# Nanobody interface on a bacterial DUF302 domain-containing protein

Target, a bacterial DUF302 domain-containing protein: MNSALKTWLIPLALLTPALALTPQSPRPPLEFQVESRYDFDSTVAAIIAEAPAHKFTVLKVHEMSKTLAERGFPRKEPATIIEVCNAKAASTALNLDIRSGLMMPCPVMVYQKEGRTYVMTNDTRILSDFYTGGAPMKLTGQDVYLALTKILNAVKK

Starting nanobody: QVQLQESGGGLVQAGGSLRLSCAASGRTYTVLVMGWFRKAPGKEREFVAAINLQDGTTYYADSVKGRFAFSRDNAKNTVYLQMNSLKPEDTAVYYCVAALSVDGPTSSRELYDYWGQGTQVTVSS

This is the structural model for those sequences.
């Protein structure tokens, strides 16, 4: 038996660790996000402009980096939260389970990290996992999720 | 970070008209409401008018309804206040205001995040 058989036994152990190092998510995501093809300010503008096309009213824009800097906690990279509301979906969910109001209004966060801009929001499909209301609550969560996905996809890379 | 610049104030006789302008610059896409407040000598700032920029809904103080009217030029990020049938009691410094929220009464000073420097309107009898 030659040195080639000894080399053959080593590669199997190296391949197995590489497969075991494949990342796995330790929790189901509570959010979803896209990377924007625009800079930070253009991304914020695009999200605000897109929301009404999907039956969301923009209720408030939180300039979080400005607020934090004014309070003595400046951030290197900007972050803004855009509060959006679909009144019909909100009314339906509140009537099914008032606790669903803790997920309202929907926050859409725009942030920069390492020069790249991202948009993220809550995965509203989880509503039926935490609240009562059965199939109507599940459908409401799915409908809101679809509409939020369309809003985020308007800026997606 | 929004900057507001008023113009169009001046002296006018009772029954006359003026048009105020407010030009917004900076991150104007964050502005959800624009409006006007006024301050007369010896009085607190009071609400005059506002517009929701998303749906075009206008709001007026009772004292100015039917006499004052909003308009806007989206291309210039400018709102206008047409003031007709002016009275001596309309004499004040007029402030342009902008809000990043619709979550509150448009007549509340606390809704507004940005304030202009003001323009004087004087209505002589």
């Amino acid at each position: 038996m030659n040195s080639a058989l000894k080399t053959w036994l080593i590669p199997l152990a190296l391949l197995t660790p590489a497969l075991a190092l494949t990342p796995q998510s330790p929790r189901p995501p509570l959010e979803f996000q896209v990377e924007s093809r625009y800079d930070f300010d253009s991304t914020v503008a695009a999200i605000i402009a897109e929301a009404p096309a999907h039956k969301f009213t923009v209720l408030k824009v939180h300039e979080m980096s400005k607020t934090l800097a004014e309070r003595g906690f400046p951030r290197k990279e900007p972050a803004t939260i855009i509060e959006v509301c679909n009144a019909k979906a909100a009314s339906t969910a509140l009537n099914l389970d008032i606790r669903s109001g803790l997920m309202m209004p929907c926050p859409v966060m725009v942030y920069q990290k390492e020069g790249r801009t991202y948009v993220m929001t809550n995965d509203t499909r989880i509503l039926s996992d935490f609240y009562t209301g059965g199939a109507p609550m599940k459908l409401t969560g799915q409908d809101v999720y679809l509409a939020l996905t369309k809003i985020l996809n308007a800026v997606k890379k | 970070q929004v900057q507001l610049q008023e113009s169009g104030g001046g002296l006018v006789q009772a029954g006359g008209s003026l048009r105020l302008s407010c030009a917004a610059s900076g991150r104007t896409y964050t502005v959800l409401v624009m409006g006007w407040f006024r301050k007369a000598p010896g009085k607190e700032r009071e609400f005059v008018a506002a517009i929701n920029l998303q749906d075009g809904t206008t709001y007026y103080a009772d004292s100015v309804k039917g006499r004052f009217a909003f308009s806007r030029d989206n291309a210039k990020n400018t709102v206008y206040l047409q003031m007709n049938s002016l009275k001596p009691e309309d004499t004040a410094v007029y402030y342009c205001v902008a809000a990043l929220s619709v979550d509150g009464p448009t007549s509340s000073r606390e809704l507004y995040d940005y304030w202009g420097q003001g323009t004087q309107v004087t209505v002589s009898s």

The site on the target comprised a helical face (F40, D41, V44, A45, I48), a strand (T57 to V61), and nearby E63, K66, T80 and E83. Numbering is sequential along each chain rather than by an antibody scheme. All structures and binding effects here were computed, and none was measured.

Initially, nanobody R27 and Y29 in CDR1 engaged target D41, while CDR3 formed backbone hydrogen bonds with target L59 and V61. Each mutant was made from and compared with the baseline, the best design up to that point.

## CDR1 and CDR3 along the target strand

T30I + D103E was predicted to improve binding. In CDR1, I30 kept threonine's contact with target V61 and also reached E63. In CDR3, the longer E103 rested against target L59, which aspartate had only grazed, though its charge lay near the similarly charged E83. The added packing may explain the gain, and both substitutions entered the baseline.

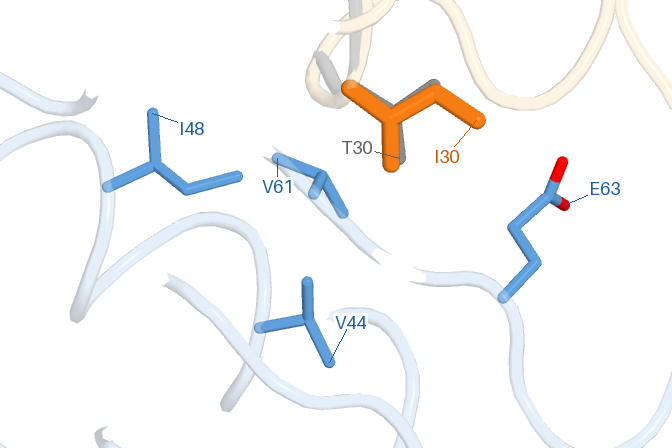
T30I near target V44, I48, V61 and E63, with the old side chain gray, the new one orange and target residues blue. Dashes in these pictures mark polar contacts in a single prediction; the discussion ignores those that don't recur across predictions.

L32W + V102E sent computed binding sharply down. Nanobody L32 had lain against target V58 and K60, and V102 against L59. The mutant could not be placed reliably, so its contacts were unknown; either the bulky ring or the new charge could have been responsible.

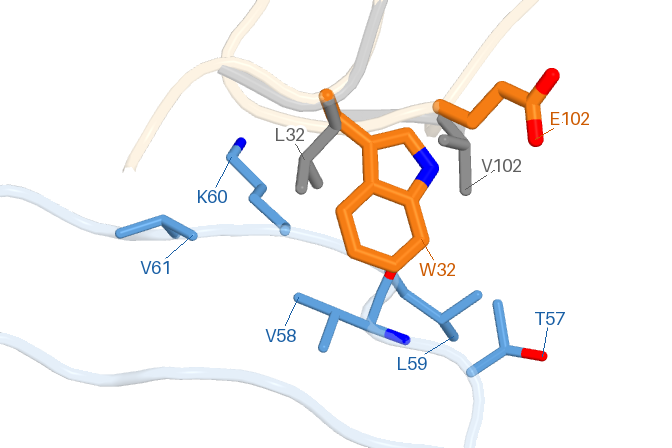
L32W + V102E laid onto the baseline pose, beside target T57 to V61.

With L32F + L100N, the modelled interaction got much weaker. F32 added target V61 to its contacts, and N100 in CDR3 exchanged packing against E63 for new hydrogen bonds to K60 and V61. However, nanobody Q54 stopped packing against V58 and Y114 lost its hydrogen bond to K66, suggesting that local gains came at the expense of the wider fit.

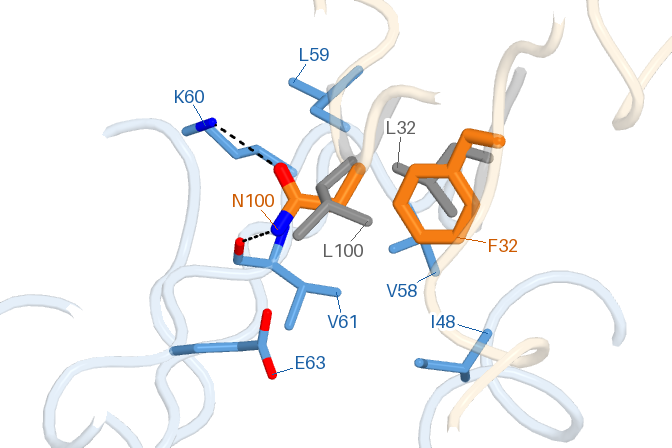
L32F + L100N with target I48, V58 to V61 and E63.

I30L + V102I left predicted binding essentially unchanged. L30 touched target E63 but no longer V61, while I102 reproduced valine's packing and backbone bond with L59. These conservative swaps seemed tolerated but were not adopted.

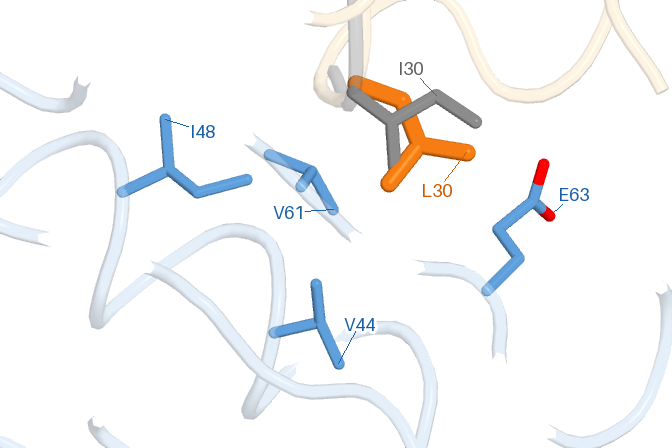
I30L near target V44, I48, V61 and E63.

L32W alone was expected to reduce affinity greatly. No dependable pose emerged, so tryptophan was enough to disrupt the model without V102E. The ring may not have fitted where leucine met target V58 and K60.

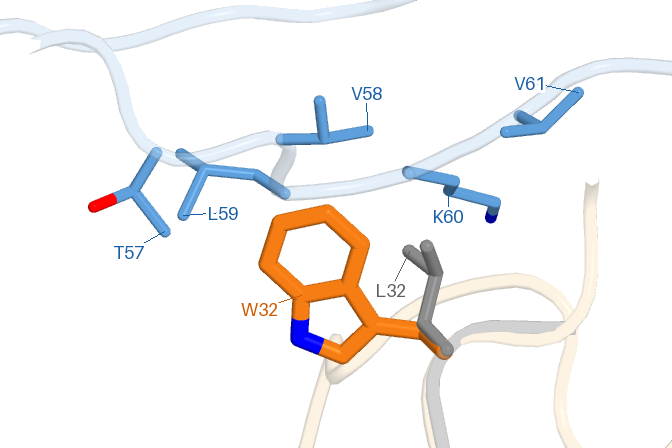
L32W laid onto the baseline pose, beside target T57 to V61.

## The helical face and the E63 region

R27Y + Q54R was far less likely to bind, by the model, and its placement was uncertain. It removed both the arginine that formed a salt bridge with target D41 and the CDR2 glutamine that hydrogen-bonded to the V58 backbone. Either loss could have mattered.

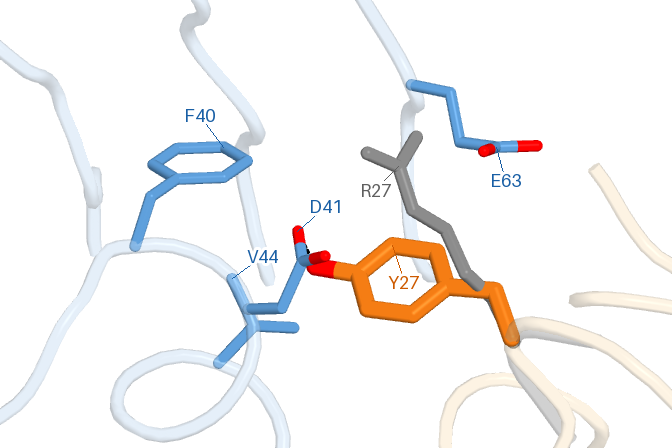
R27Y near target F40, D41, V44 and E63.

For Y29H + V102E, computed binding went down. H29 still lay against target V44 and A45 but lost tyrosine's hydrogen bond and packing with D41. E102 kept valine's contacts, although it set a charge against hydrophobic L59. The two effects could not be separated.

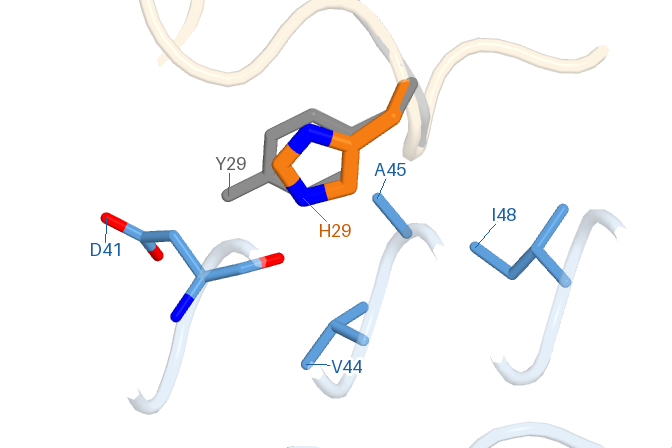
Y29H near target D41, V44, A45 and I48.

L100W + E103A was predicted to impair binding severely. W100 retained the backbone bond to target V61 but lost leucine's contact with E63, and nanobody Y114 lost its hydrogen bonds to E63 and K66. A103 removed the like charge near E83 but hardly reached L59. The large ring may have displaced this end of CDR3.

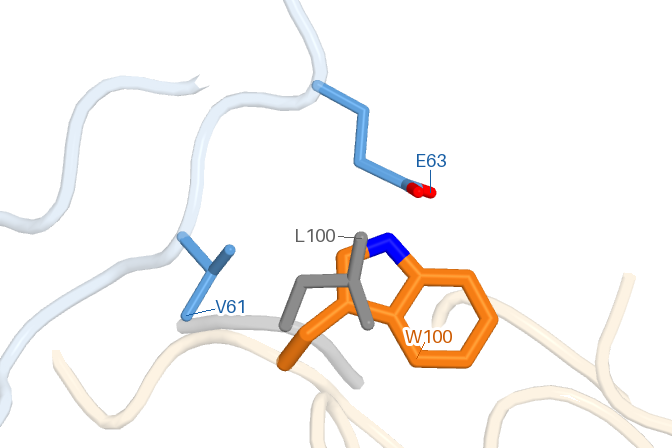
L100W beside target V61 and E63.

I30W + L100M made the modelled interaction stronger. Where isoleucine had met only target V61 and E63, W30 also reached F40, D41, V44, A45, I48 and T80, and hydrogen-bonded to the D41 backbone. Flexible M100 kept leucine's contacts and added packing against V61. Nanobody R27 moved against D41, while Y29 let go of D41 and V44. The indole seemed to fill a largely hydrophobic space between helix and strand, though its contribution was not isolated. Both substitutions joined the baseline.

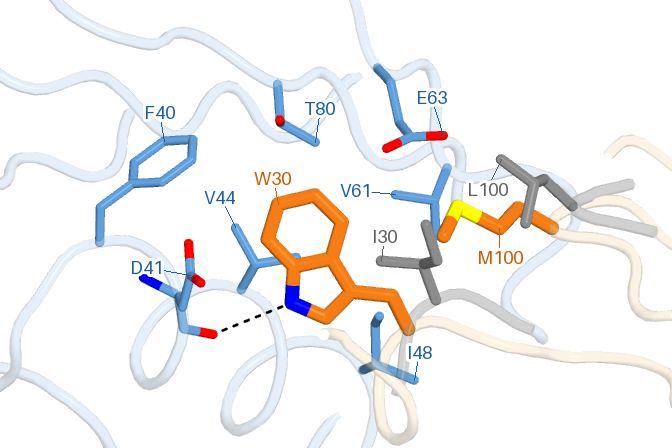
I30W + L100M with target F40, D41, V44, I48, V61, E63 and T80.

## Around target V58 to K60

L32Q + Y114W was expected to reduce affinity markedly, and the model found no convincing pose. Glutamine replaced a hydrophobic contact with target V58 by a polar side chain. In CDR3, tryptophan lacked the hydroxyl with which Y114 could bond to target E63 and K66. Either might explain the drop.

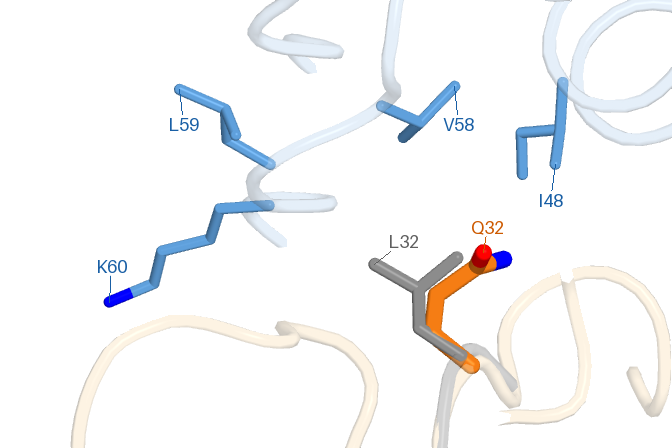
L32Q laid onto the baseline pose, beside target I48, V58, L59 and K60.

S101G lowered computed binding. Serine in this CDR3 position had rested against target K60, whereas glycine scarcely contacted K60 or L59. Lost packing and a more flexible backbone were both plausible causes.

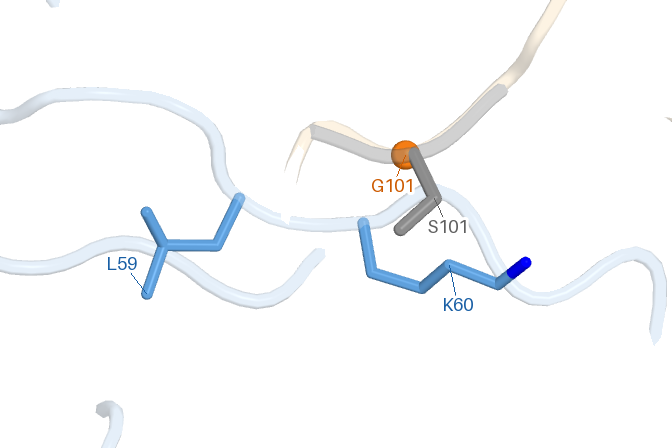
S101G beside target L59 and K60.

The model rated L32V + Y114Q much less likely to bind and gave no trustworthy pose. Valine was hydrophobic but perhaps too short to replace leucine against target V58, and glutamine may have lacked tyrosine's reach toward E63 and K66.

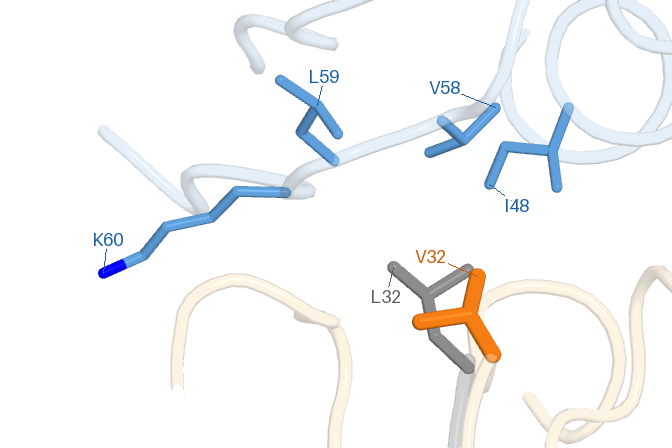
L32V near target I48, V58, L59 and K60.

## Between helix and strand, and beside K60

W30T + E103D, which restored two starting residues, weakened the modelled interaction considerably. T30 touched only target V61, and D103 lost the packing against L59 while remaining near E83. Nanobody Y29 regained its contacts with D41 and V44, apparently without compensating, and R27 and M100 lost packing against D41 and V61, respectively.

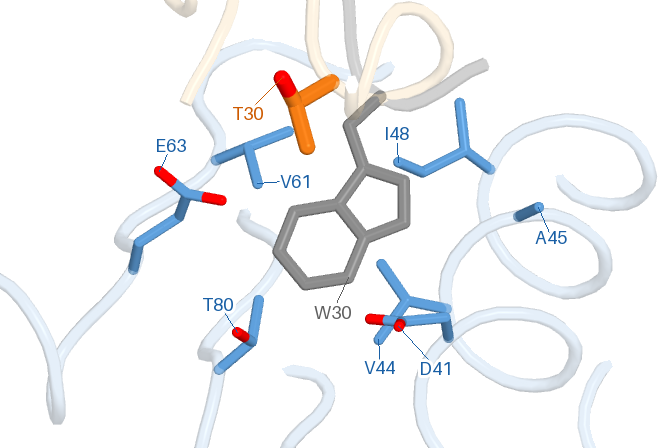
W30T with target D41, V44, A45, I48, V61, E63 and T80.

Y29L + S101F was predicted to impair binding greatly. L29 settled against target A45, which tyrosine had merely brushed in this baseline, and F101 still contacted K60. Nanobody E103 even moved clear of the like charge on E83. These contacts did not explain the loss.

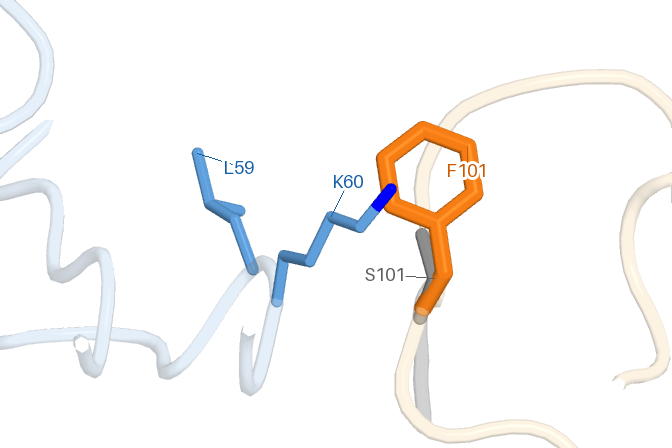
S101F beside target L59 and K60.

Under Y29V + S101Q, computed binding also fell steeply. V29 met target A45 and Q101 kept the K60 contact, again leaving no obvious cause. Both this mutant and the previous one enlarged nanobody residue 101, hinting at limited room there, but both changed residue 29 too.

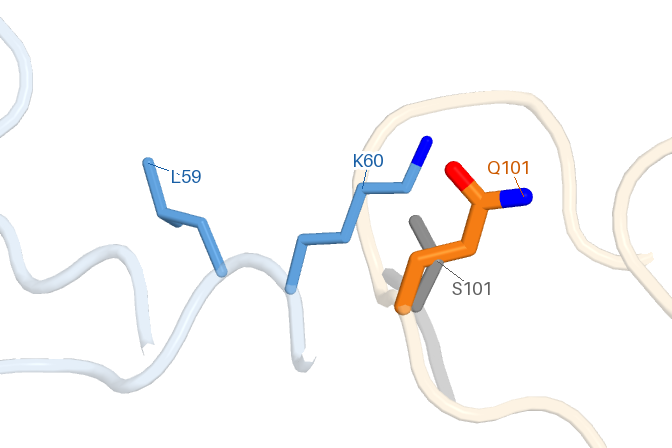
S101Q beside target L59 and K60.

W30S + E103D was expected to reduce affinity substantially. Like threonine, S30 reached only target V61, and D103 hardly met L59. Nanobody Y29 again returned to D41 and V44, while R27 and M100 lost packing. Emptying the tryptophan's space was a likely cause, although E103D accompanied both small replacements.

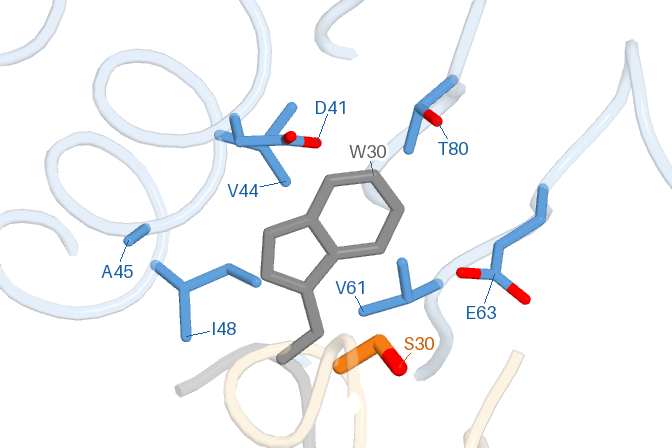
W30S with target D41, V44, A45, I48, V61, E63 and T80.

## The strand edge and the helix surface

With L32S + E103I, the modelled interaction became far weaker and the pose could not be established. Serine removed the hydrophobic side chain facing target V58. Isoleucine eliminated the like charge near E83, but any benefit could not be judged in this pairing.

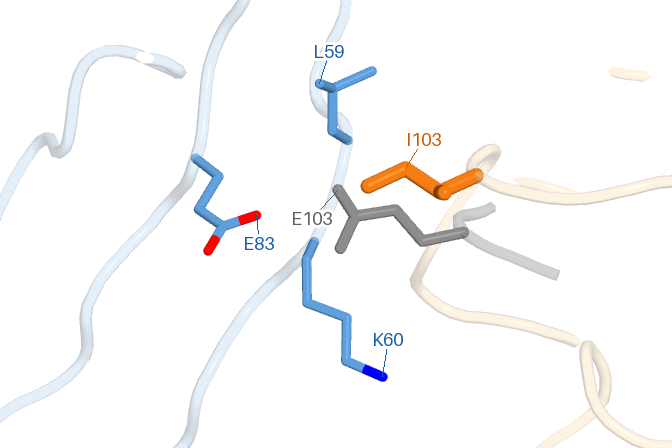
E103I near target L59, K60 and E83.

Y29K was predicted to improve binding. With W30 present, tyrosine had made only glancing contact with target A45 and I48, whereas lysine packed against A45. Its flexible chain may have fitted better beside the tryptophan, and its charge may have suited the acidic surroundings, although it formed no salt bridge. The substitution was kept.

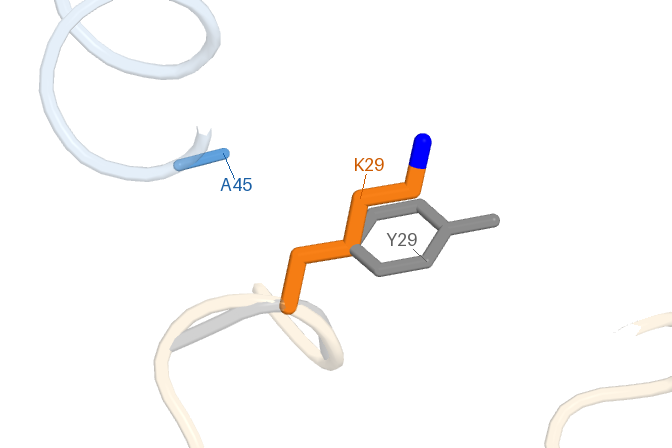
Y29K beside target A45.

## The resulting interface

The best design overall carried Y29K + T30W + L100M + D103E relative to the start. Its predicted binding was much stronger than that of the starting nanobody, and its interface was modelled with confidence.

Final nanobody: QVQLQESGGGLVQAGGSLRLSCAASGRTKWVLVMGWFRKAPGKEREFVAAINLQDGTTYYADSVKGRFAFSRDNAKNTVYLQMNSLKPEDTAVYYCVAAMSVEGPTSSRELYDYWGQGTQVTVSS

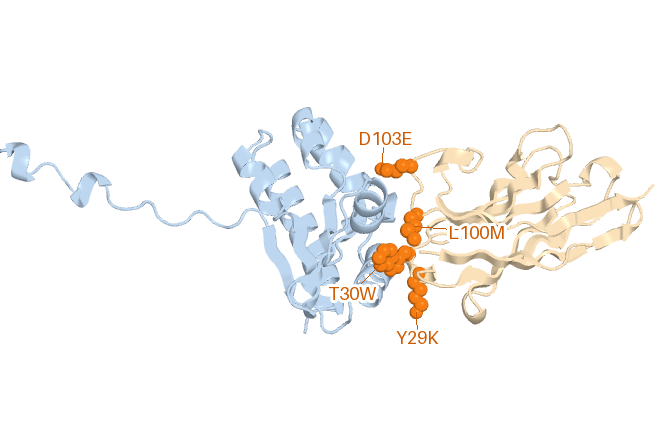
The whole final complex, with the target pale blue, the nanobody pale orange and side chains that differ from the start as orange spheres.

## What the target wants from a binder

The predictions favored a large aromatic side chain at nanobody position 30, with tryptophan spanning the target's helical face, V61 and T80. Beside it, they favored lysine at 29 against A45 and retained arginine at 27, which formed salt bridges with D41 and E63 in the final model.

Along the strand, they favored CDR3 backbone bonds to target V61 and L59, with flexible, hydrophobic methionine at nanobody position 100, serine at 101, valine or isoleucine at 102, and glutamate long enough to reach L59 at 103. Nanobody L32 against V58 and K60, Q54 at the V58 backbone, and Y114 at E63 and K66 completed the interface.

The clearest substitutions to avoid were L32W and S101G, each predicted to impair binding alone. Paired mutants also argued, less directly, against other replacements of L32, small residues at 30, tryptophan or asparagine at 100, larger residues at 101, glutamate at 102, and giving up R27, Q54 or Y114.